The starting design is a 71-residue minibinder that lays two helices against a largely helical protein from Ornithinimicrobiaceae, annotated as a WXG100 family type VII secretion target. None of the binders described here has been made or assayed, and all structures and binding effects are computed predictions.

Target: MSEPEEPVGNPLRAELDDLVRRVQEATGRVPGMSAPLTAVGDGDAWRGPAARRFRDQHLDPARSGLYGPLDRLVDDVASVRDGLPREVSPERARELRREWGL

Starting design: EEEEEEESEEQLERIREASKVIVAHLETLQELLDDAERFLAILQHVDGDPESIKKARQAKEKLAAFIKVLS

A model of the two together, with the target as the first chain:
Amino acid sequence: MSEPEEPVGNPLRAELDDLVRRVQEATGRVPGMSAPLTAVGDGDAWRGPAARRFRDQHLDPARSGLYGPLDRLVDDVASVRDGLPREVSPERARELRREWGL
Amino acid sequence: EEEEEEESEEQLERIREASKVIVAHLETLQELLDDAERFLAILQHVDGDPESIKKARQAKEKLAAFIKVLS
């Protein structure tokens, strides 16, 4: 009788919009990674050679290797969002909402 | 001869203090990891560009590795 014919907005684009905002907000709090590293590196906690070794061998490399990917993550999410179809079939939208809890 | 003397309670307390600072940021890092995982899952679902999938996987792996160092 009736057929779904009009496309609806792509729920994955809306989810990626939300991801852009969430990553931007969390990344803004992540300069606190500099604060934790500063607190660990500046305080009396790191006076011993074992503590300095942990900082130099584990914390600094892990933090340094993380910053680049985090800085690009927002742009990557936005780029993928912009590449998705703006509209999908109603059946597809229903599947996406169910699958992703939207 | 070496600085292999026992670690004092004072040194252990300092390590606990540093751990509190790190733990305060673990929740934010776990949120970012969850977001990166969700992004990667969406990319794979929509057959995203292989370069984008690779970058997302790298971001996820770097986040997971850093969280592991902190935990």
């Amino acid at each position: 009788m009736s057929e779904p014919e009009e496309p609806v907005g792509n729920p994955l684009r809306a989810e990626l919009d939300d991801l852009v905002r969430r990553v931007q907000e969390a990344t803004g709090r992540v300069p606190g990674m500099s604060a934790p590293l500063t607190a660990v590196g500046d305080g009396d906690a790191w006076r011993g050679p074992a503590a300095r070794r942990f900082r130099d061998q584990h914390l600094d490399p892990a933090r340094s290797g993380l910053y680049g990917p985090l800085d690009r993550l927002v742009d990557d999410v936005a780029s993928v969002r912009d590449g998705l179809p703006r509209e999908v079939s109603p059946e597809r939208a229903r599947e996406l909402r169910r699958e992703w809890g939207l | 001869e070496e600085e292999e003397e026992e670690e004092s309670e004072e040194q252990l307390e300092r390590i606990r203090e540093a751990s509190k600072v790190i733990v305060a940021h673990l929740e934010t890092l776990q949120e970012l990891l969850d977001d990166a995982e969700r992004f990667l899952a969406i990319l794979q679902h929509v057959d995203g560009d292989p370069e984008s999938i690779k970058k997302a996987r790298q971001a996820k792996e770097k986040l997971a590795a850093f969280i592991k160092v902190l935990s």

The binder's first helix supplies most of the contacts. Its Leu32, Phe39 and Ile42 rest on mostly nonpolar target surface, while its Glu31, Asp35 and Arg38 form salt bridges with the target's Arg29, Arg22 and Glu15, respectively. From the second helix, Lys62, Leu63 and Phe66 gather around the target's Leu66. Each variant alters the running best, initially this design, and every change is named by its binder position.

The first variant is Ala41→Glu, in the first helix, where the alanine rests against the target's Trp100. The predicted effect on binding, judged against the running best, is a reduction. The glutamate still touches Trp100 but finds no charged partner. A carboxylate beside an indole ring may lose hydration without compensation, so alanine stays.

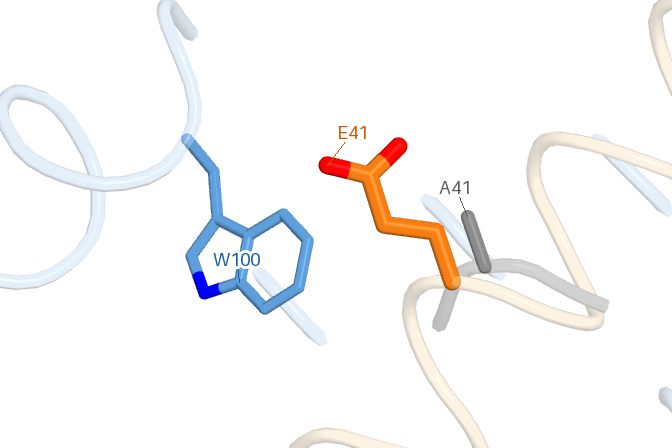
Ala41→Glu beside the target's Trp100, with the old side chain gray, the new one orange and target residues blue. Only one of the repeated predictions is pictured each time, with dashes for its possible hydrogen bonds; only those that persist from model to model count as bonds in the text.

Earlier in the same helix, His25→Leu replaces a residue that only grazes the target's Arg29. Should this change be made, recognition of the target is expected to improve. The leucine settles against the target's Val30, Met33 and Leu37, and elsewhere the binder's Val69 reaches the target's Leu59. Closer contact with the nonpolar patch around Met33 is a plausible source of the gain. Leu25 becomes part of the running best.

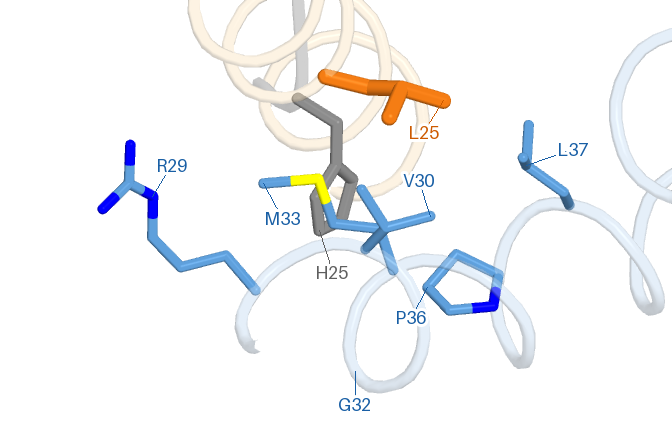
His25→Leu with the target's Arg29, Val30, Met33 and Leu37.

Leu32→Lys puts a charge midway along the first helix, where the leucine nestles among the target's Val23, Ala26 and Leu70. Put simply, the change is predicted to make this binder stick far less tightly. The variant has no reliable modelled placement, so its contacts cannot be read. Burying an ammonium group among nonpolar side chains would be costly, which is the likely explanation. Leu32 is retained.

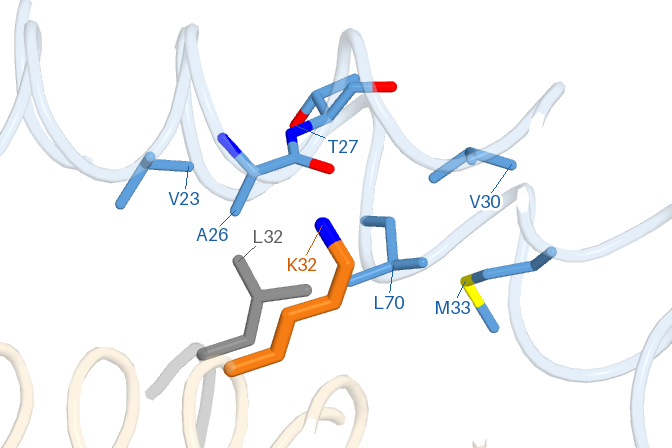
Leu32→Lys with the target's Val23, Ala26 and Leu70.

Phe39→Leu shrinks a first-helix side chain whose ring spans the target's Leu16, Leu73, Asp76, Val77 and Val80. The predicted affinity of this variant, set against the running best, comes out behind. Leucine reaches only Leu73 and Val77. It preserves the nonpolar character but apparently leaves part of the site unfilled, and phenylalanine stays.

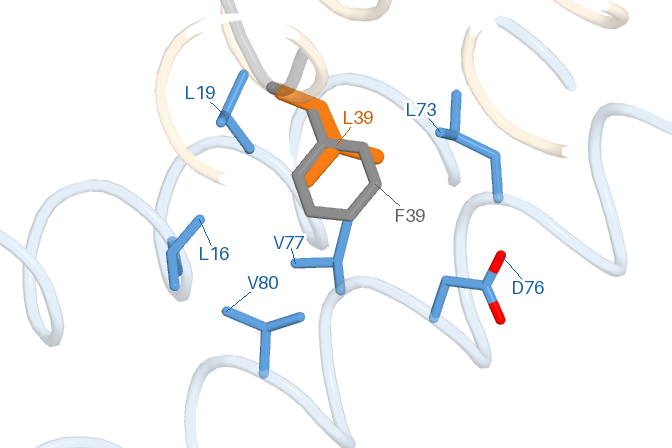
Phe39→Leu with the target's Leu16, Leu73, Asp76, Val77 and Val80.

One turn farther on, Ile42→Tyr alters a residue that fits against the target's Leu12, Leu16 and Trp100. Next to the running best, the variant is predicted to bind much worse. No dependable binding arrangement emerges. Tyrosine is longer than isoleucine and ends in a hydroxyl, so crowding or an unpaired polar group could be responsible. Ile42 remains.

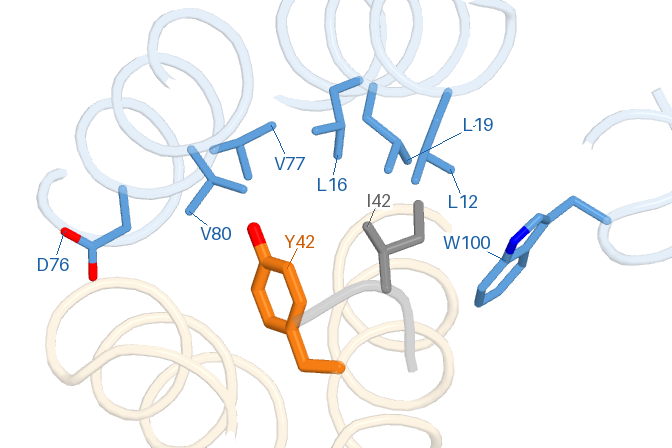
Ile42→Tyr, overlaid on the earlier design's pose, with the target's Leu12, Leu16 and Trp100.

Leu25→Gln substitutes a polar amide for the leucine lying on the target's Val30, Met33 and Leu37. Against the running best, predicted binding is weaker. The glutamine makes no lasting contact with the target, and losing touch with this patch probably accounts for the decline. The leucine is kept.

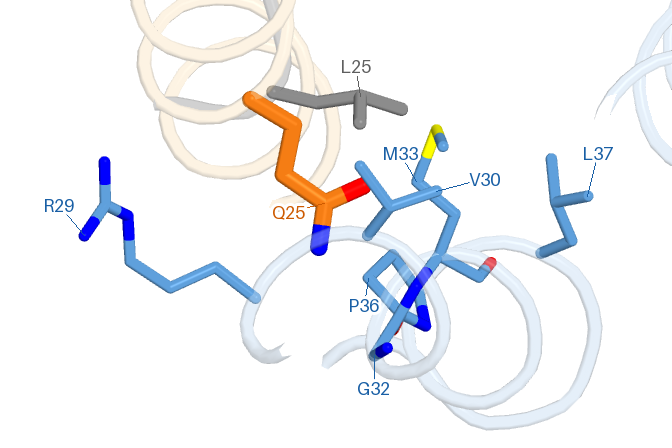
Leu25→Gln with the target's Val30, Met33 and Leu37.

Ala36→Val enlarges a first-helix residue that just brushes the target's Leu73. The computed effect on binding, judged against the running best, is about neutral. Valine makes fuller contact with Leu73, but the binder's Leu63 slips away from the target's Leu70. The gain and loss may offset each other, and the change is not adopted.

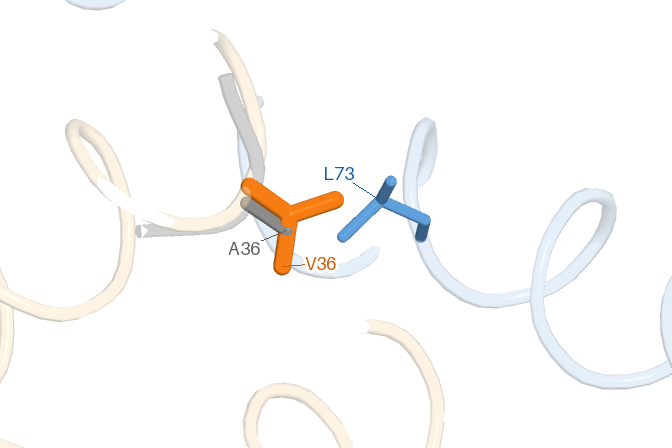
Ala36→Val beside the target's Leu73.

In the second helix, Lys55→Arg exchanges one positive side chain for another, at a position where lysine scarcely reaches the target's Asp76. With this change, recognition of the target is predicted to improve. The arginine forms a salt bridge with Asp76 and lies along the target's Arg72, although the binder's Val69 loses contact with the target's Leu59. Its longer reach and broad guanidinium group probably engage the carboxylate more readily. Arg55 joins Leu25 in the running best.

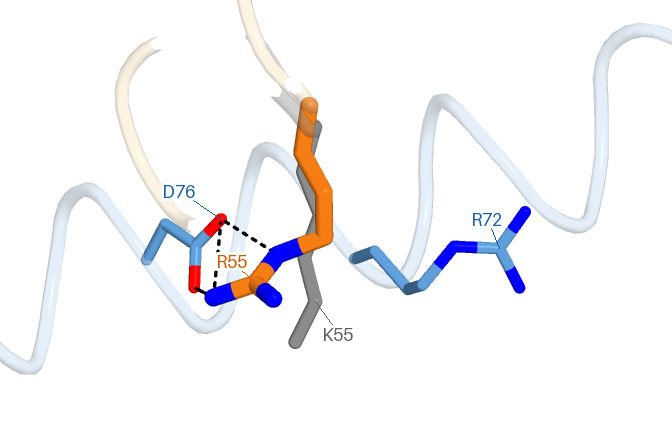
Lys55→Arg with the target's Arg72 and Asp76.

Arg14→Glu reverses a charge near the start of the first helix. The arginine leans on Asp44, in a target loop, and donates a hydrogen bond to its backbone. In short, the modelled binder sticks about as tightly as before. Glutamate gives up the hydrogen bond and only skims Asp44, while the binder's Leu25 picks up the target's Ser34. The loop contact seems to contribute little, perhaps because water competes well at this edge. Arg14 is left in place.

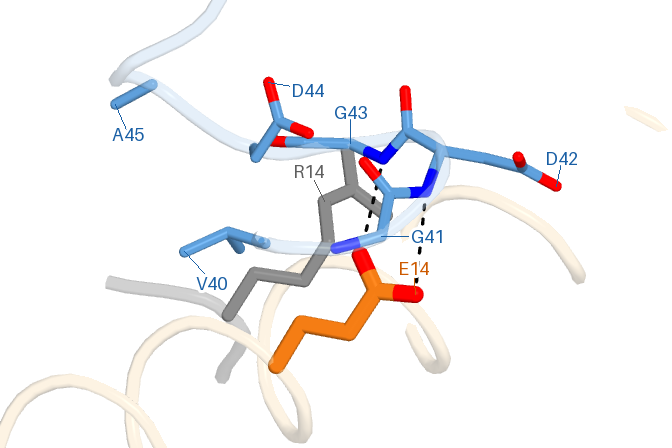
Arg14→Glu beside the target loop containing Asp44.

Phe39→Lys replaces the ring that sits among the target's Leu16, Leu73, Asp76, Val77 and Val80 with a flexible, charged chain. The predicted affinity comes out far behind that of the running best. The lysine turns toward the target's Leu16 and Trp100 and pairs with Glu15, but also approaches the like-charged Arg22. The whole binder shifts: its Ile22 meets the target's Met33 and Pro36, its Thr28 and Leu32 leave the target's Ala26, and its Glu31 parts from the target's Arg29. The new salt bridge appears to be poor compensation for vacating the nonpolar site, and Phe39 stays.

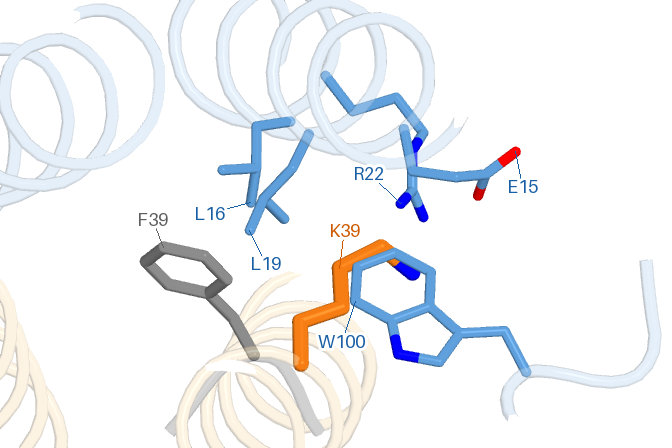
Phe39→Lys, with the old binder overlaid on the new pose, near the target's Glu15, Leu16, Arg22 and Trp100.

Leu25→Asp introduces a short, acidic side chain. In the current running best, the leucine's only steady partner is the target's Met33. Next to that design, the variant is predicted to bind about equally well. Aspartate keeps the Met33 contact and forms a hydrogen bond to the backbone of the target's Ser34. The binder's Leu29 and Phe66 also reach Met33, and its Val69 regains the target's Leu59, while its Glu31 loses the salt bridge to the target's Arg29. Position 25 thus seems not to require a nonpolar residue, provided contact is maintained. Leu25 is still carried forward.

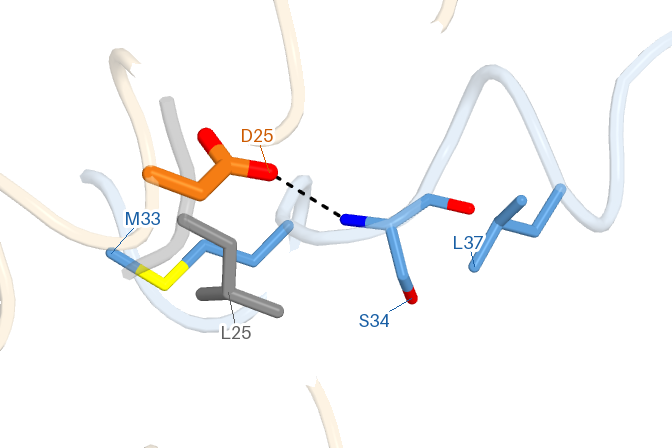
Leu25→Asp with the target's Met33, Ser34 and Leu37.

Glu31→Leu removes the first-helix carboxylate that pairs with the target's Arg29. Compared with the running best, predicted binding is roughly equivalent. Leucine makes only glancing contact with Arg29, while the binder's Leu25 and Val69 gain the target's Ser34 and Leu59, respectively. The salt bridge may be worth little, as is common for ion pairs exposed to water. The change is not taken up.

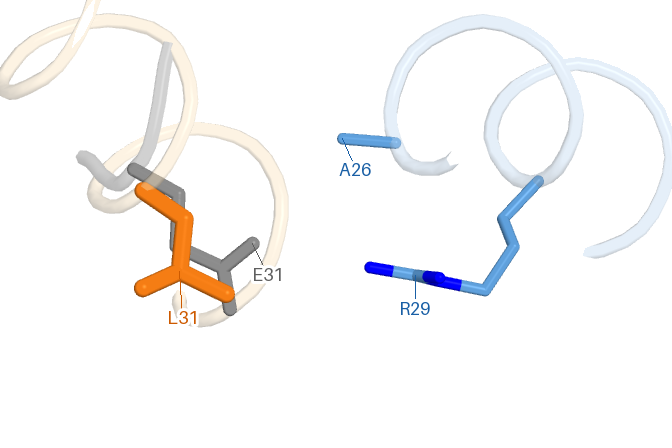
Glu31→Leu with the target's Ala26 and Arg29.

Leu32→Phe places an aromatic ring where leucine meets the target's Val23, Ala26 and Leu70. The predicted effect, judged against the running best, is a large reduction in binding. Phenylalanine keeps those partners and adds the target's Thr27 and Val30, so the contacts alone do not explain the loss. The rigid ring may be too bulky to sit without strain, a reminder that touching more residues need not mean fitting better. Leu32 stays.

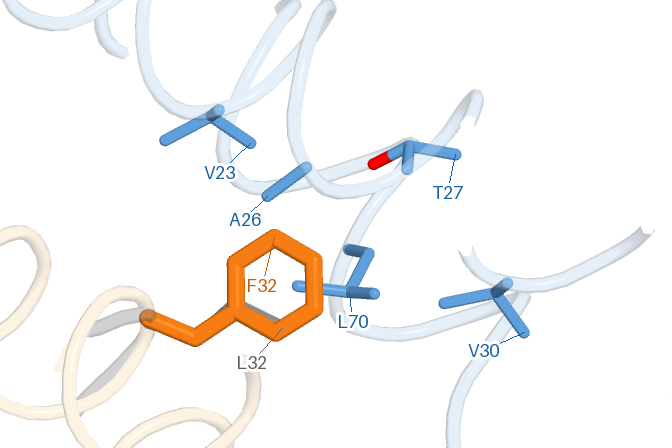
Leu32→Phe with the target's Val23, Ala26, Thr27, Val30 and Leu70.

Leu25→Ala trims the side chain resting on the target's Met33 to a methyl group. Should this change be made, predicted recognition of the target continues essentially unaltered. Alanine still touches Met33, as now do the binder's Leu29 and Phe66, and the binder's Phe39 gains the target's Leu19. Neighbors may make up for the missing bulk. The running best keeps its leucine.

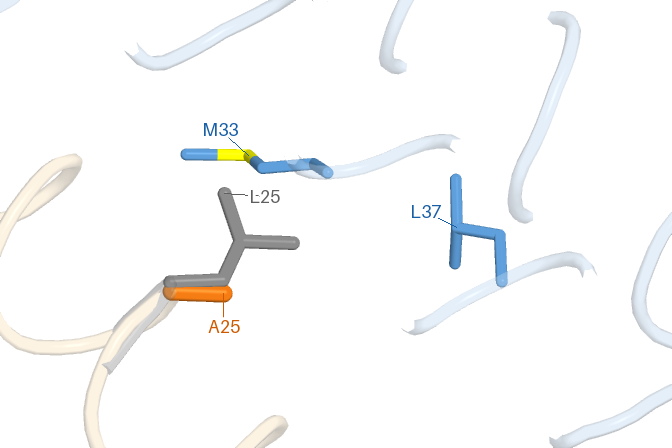
Leu25→Ala with the target's Met33 and Leu37.

Leu25→Met offers the target's Met33 a longer, more flexible partner than leucine. Put simply, this binder is expected to stick much as before. Methionine touches the target's Met33 and Leu37, while the binder's Leu29 and Phe39 gain the target's Met33 and Leu19, respectively. As with aspartate and alanine, staying in touch with Met33 seems to be enough, and the extra reach brings no clear benefit. Leu25 is retained.

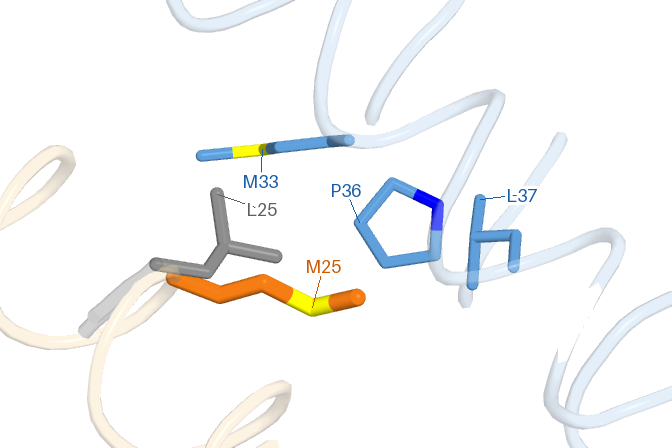
Leu25→Met with the target's Met33, Pro36 and Leu37.

Next door, Ala24→Asp adds a charge where alanine lies at the fringe of the target's Met33. The computed affinity, set against the running best, comes out about even. Aspartate has no persistent target partner and presumably faces solvent, where a charge costs little. Ala24 remains.

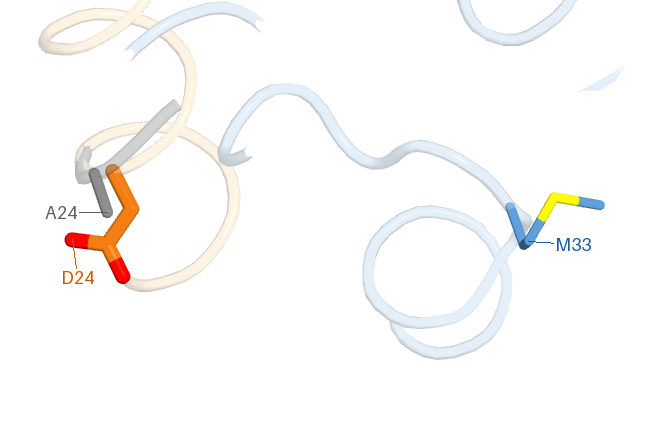
Ala24→Asp near the target's Met33.

Ala56→Arg puts a long, charged side chain on the second helix, where alanine lightly touches the target's Leu73. Next to the running best, the variant is predicted to bind far worse. The modelled complex is too uncertain to assign contacts. The alanine may occupy a tight space where arginine would crowd Leu73 or disturb the binder's own helices, so slight contact need not imply spare room. The change is discarded.

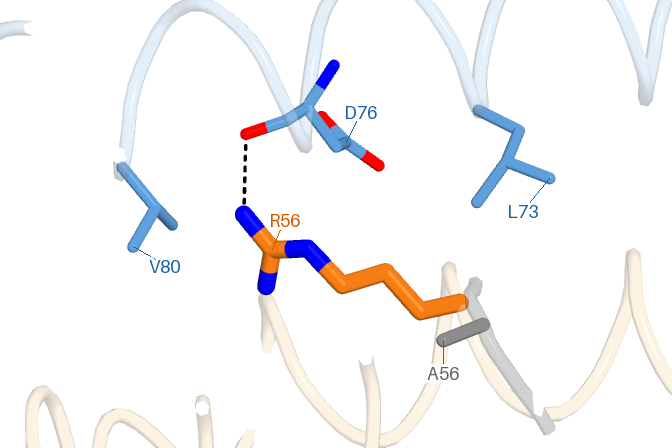
Ala56→Arg with the target's Leu73, Asp76 and Val80.

The best design overall is therefore His25→Leu/Lys55→Arg. Its interface is modelled with confidence, and it is predicted to bind far better than the starting design.

Final design: EEEEEEESEEQLERIREASKVIVALLETLQELLDDAERFLAILQHVDGDPESIKRARQAKEKLAAFIKVLS

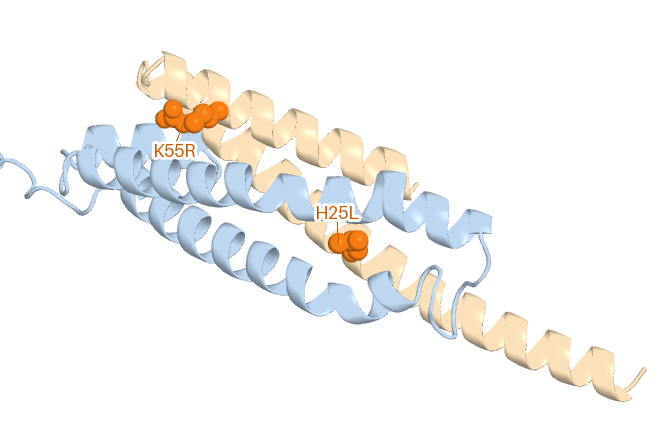
The final complex, with the target pale blue, the binder pale orange and side chains that differ from the start shown as orange spheres.

For this target, the predictions favor a nonpolar core of well-matched side chains on the binder's first helix. Leucine at 32 suits the target's Val23, Ala26 and Leu70; phenylalanine at 39 spans the site between the target's Leu16 and Val80; and isoleucine at 42 fits beside the target's Leu12, Leu16 and Trp100. On the second helix, arginine is preferred to lysine at 55, where it can pair with the target's Asp76. Position 25 does best with a residue that stays against the target's Met33: leucine outperforms histidine and glutamine, while alanine, methionine and aspartate match it once Arg55 is present. Binder positions 14, 24, 31 and 36 each tolerate the substitution tried.

The predictions argue most strongly against lysine at binder position 32 or 39, an aromatic ring at 32, tyrosine at 42 and arginine at 56. They also disfavor shrinking Phe39 to leucine or placing glutamate at 41, where alanine sits comfortably against the target's Trp100.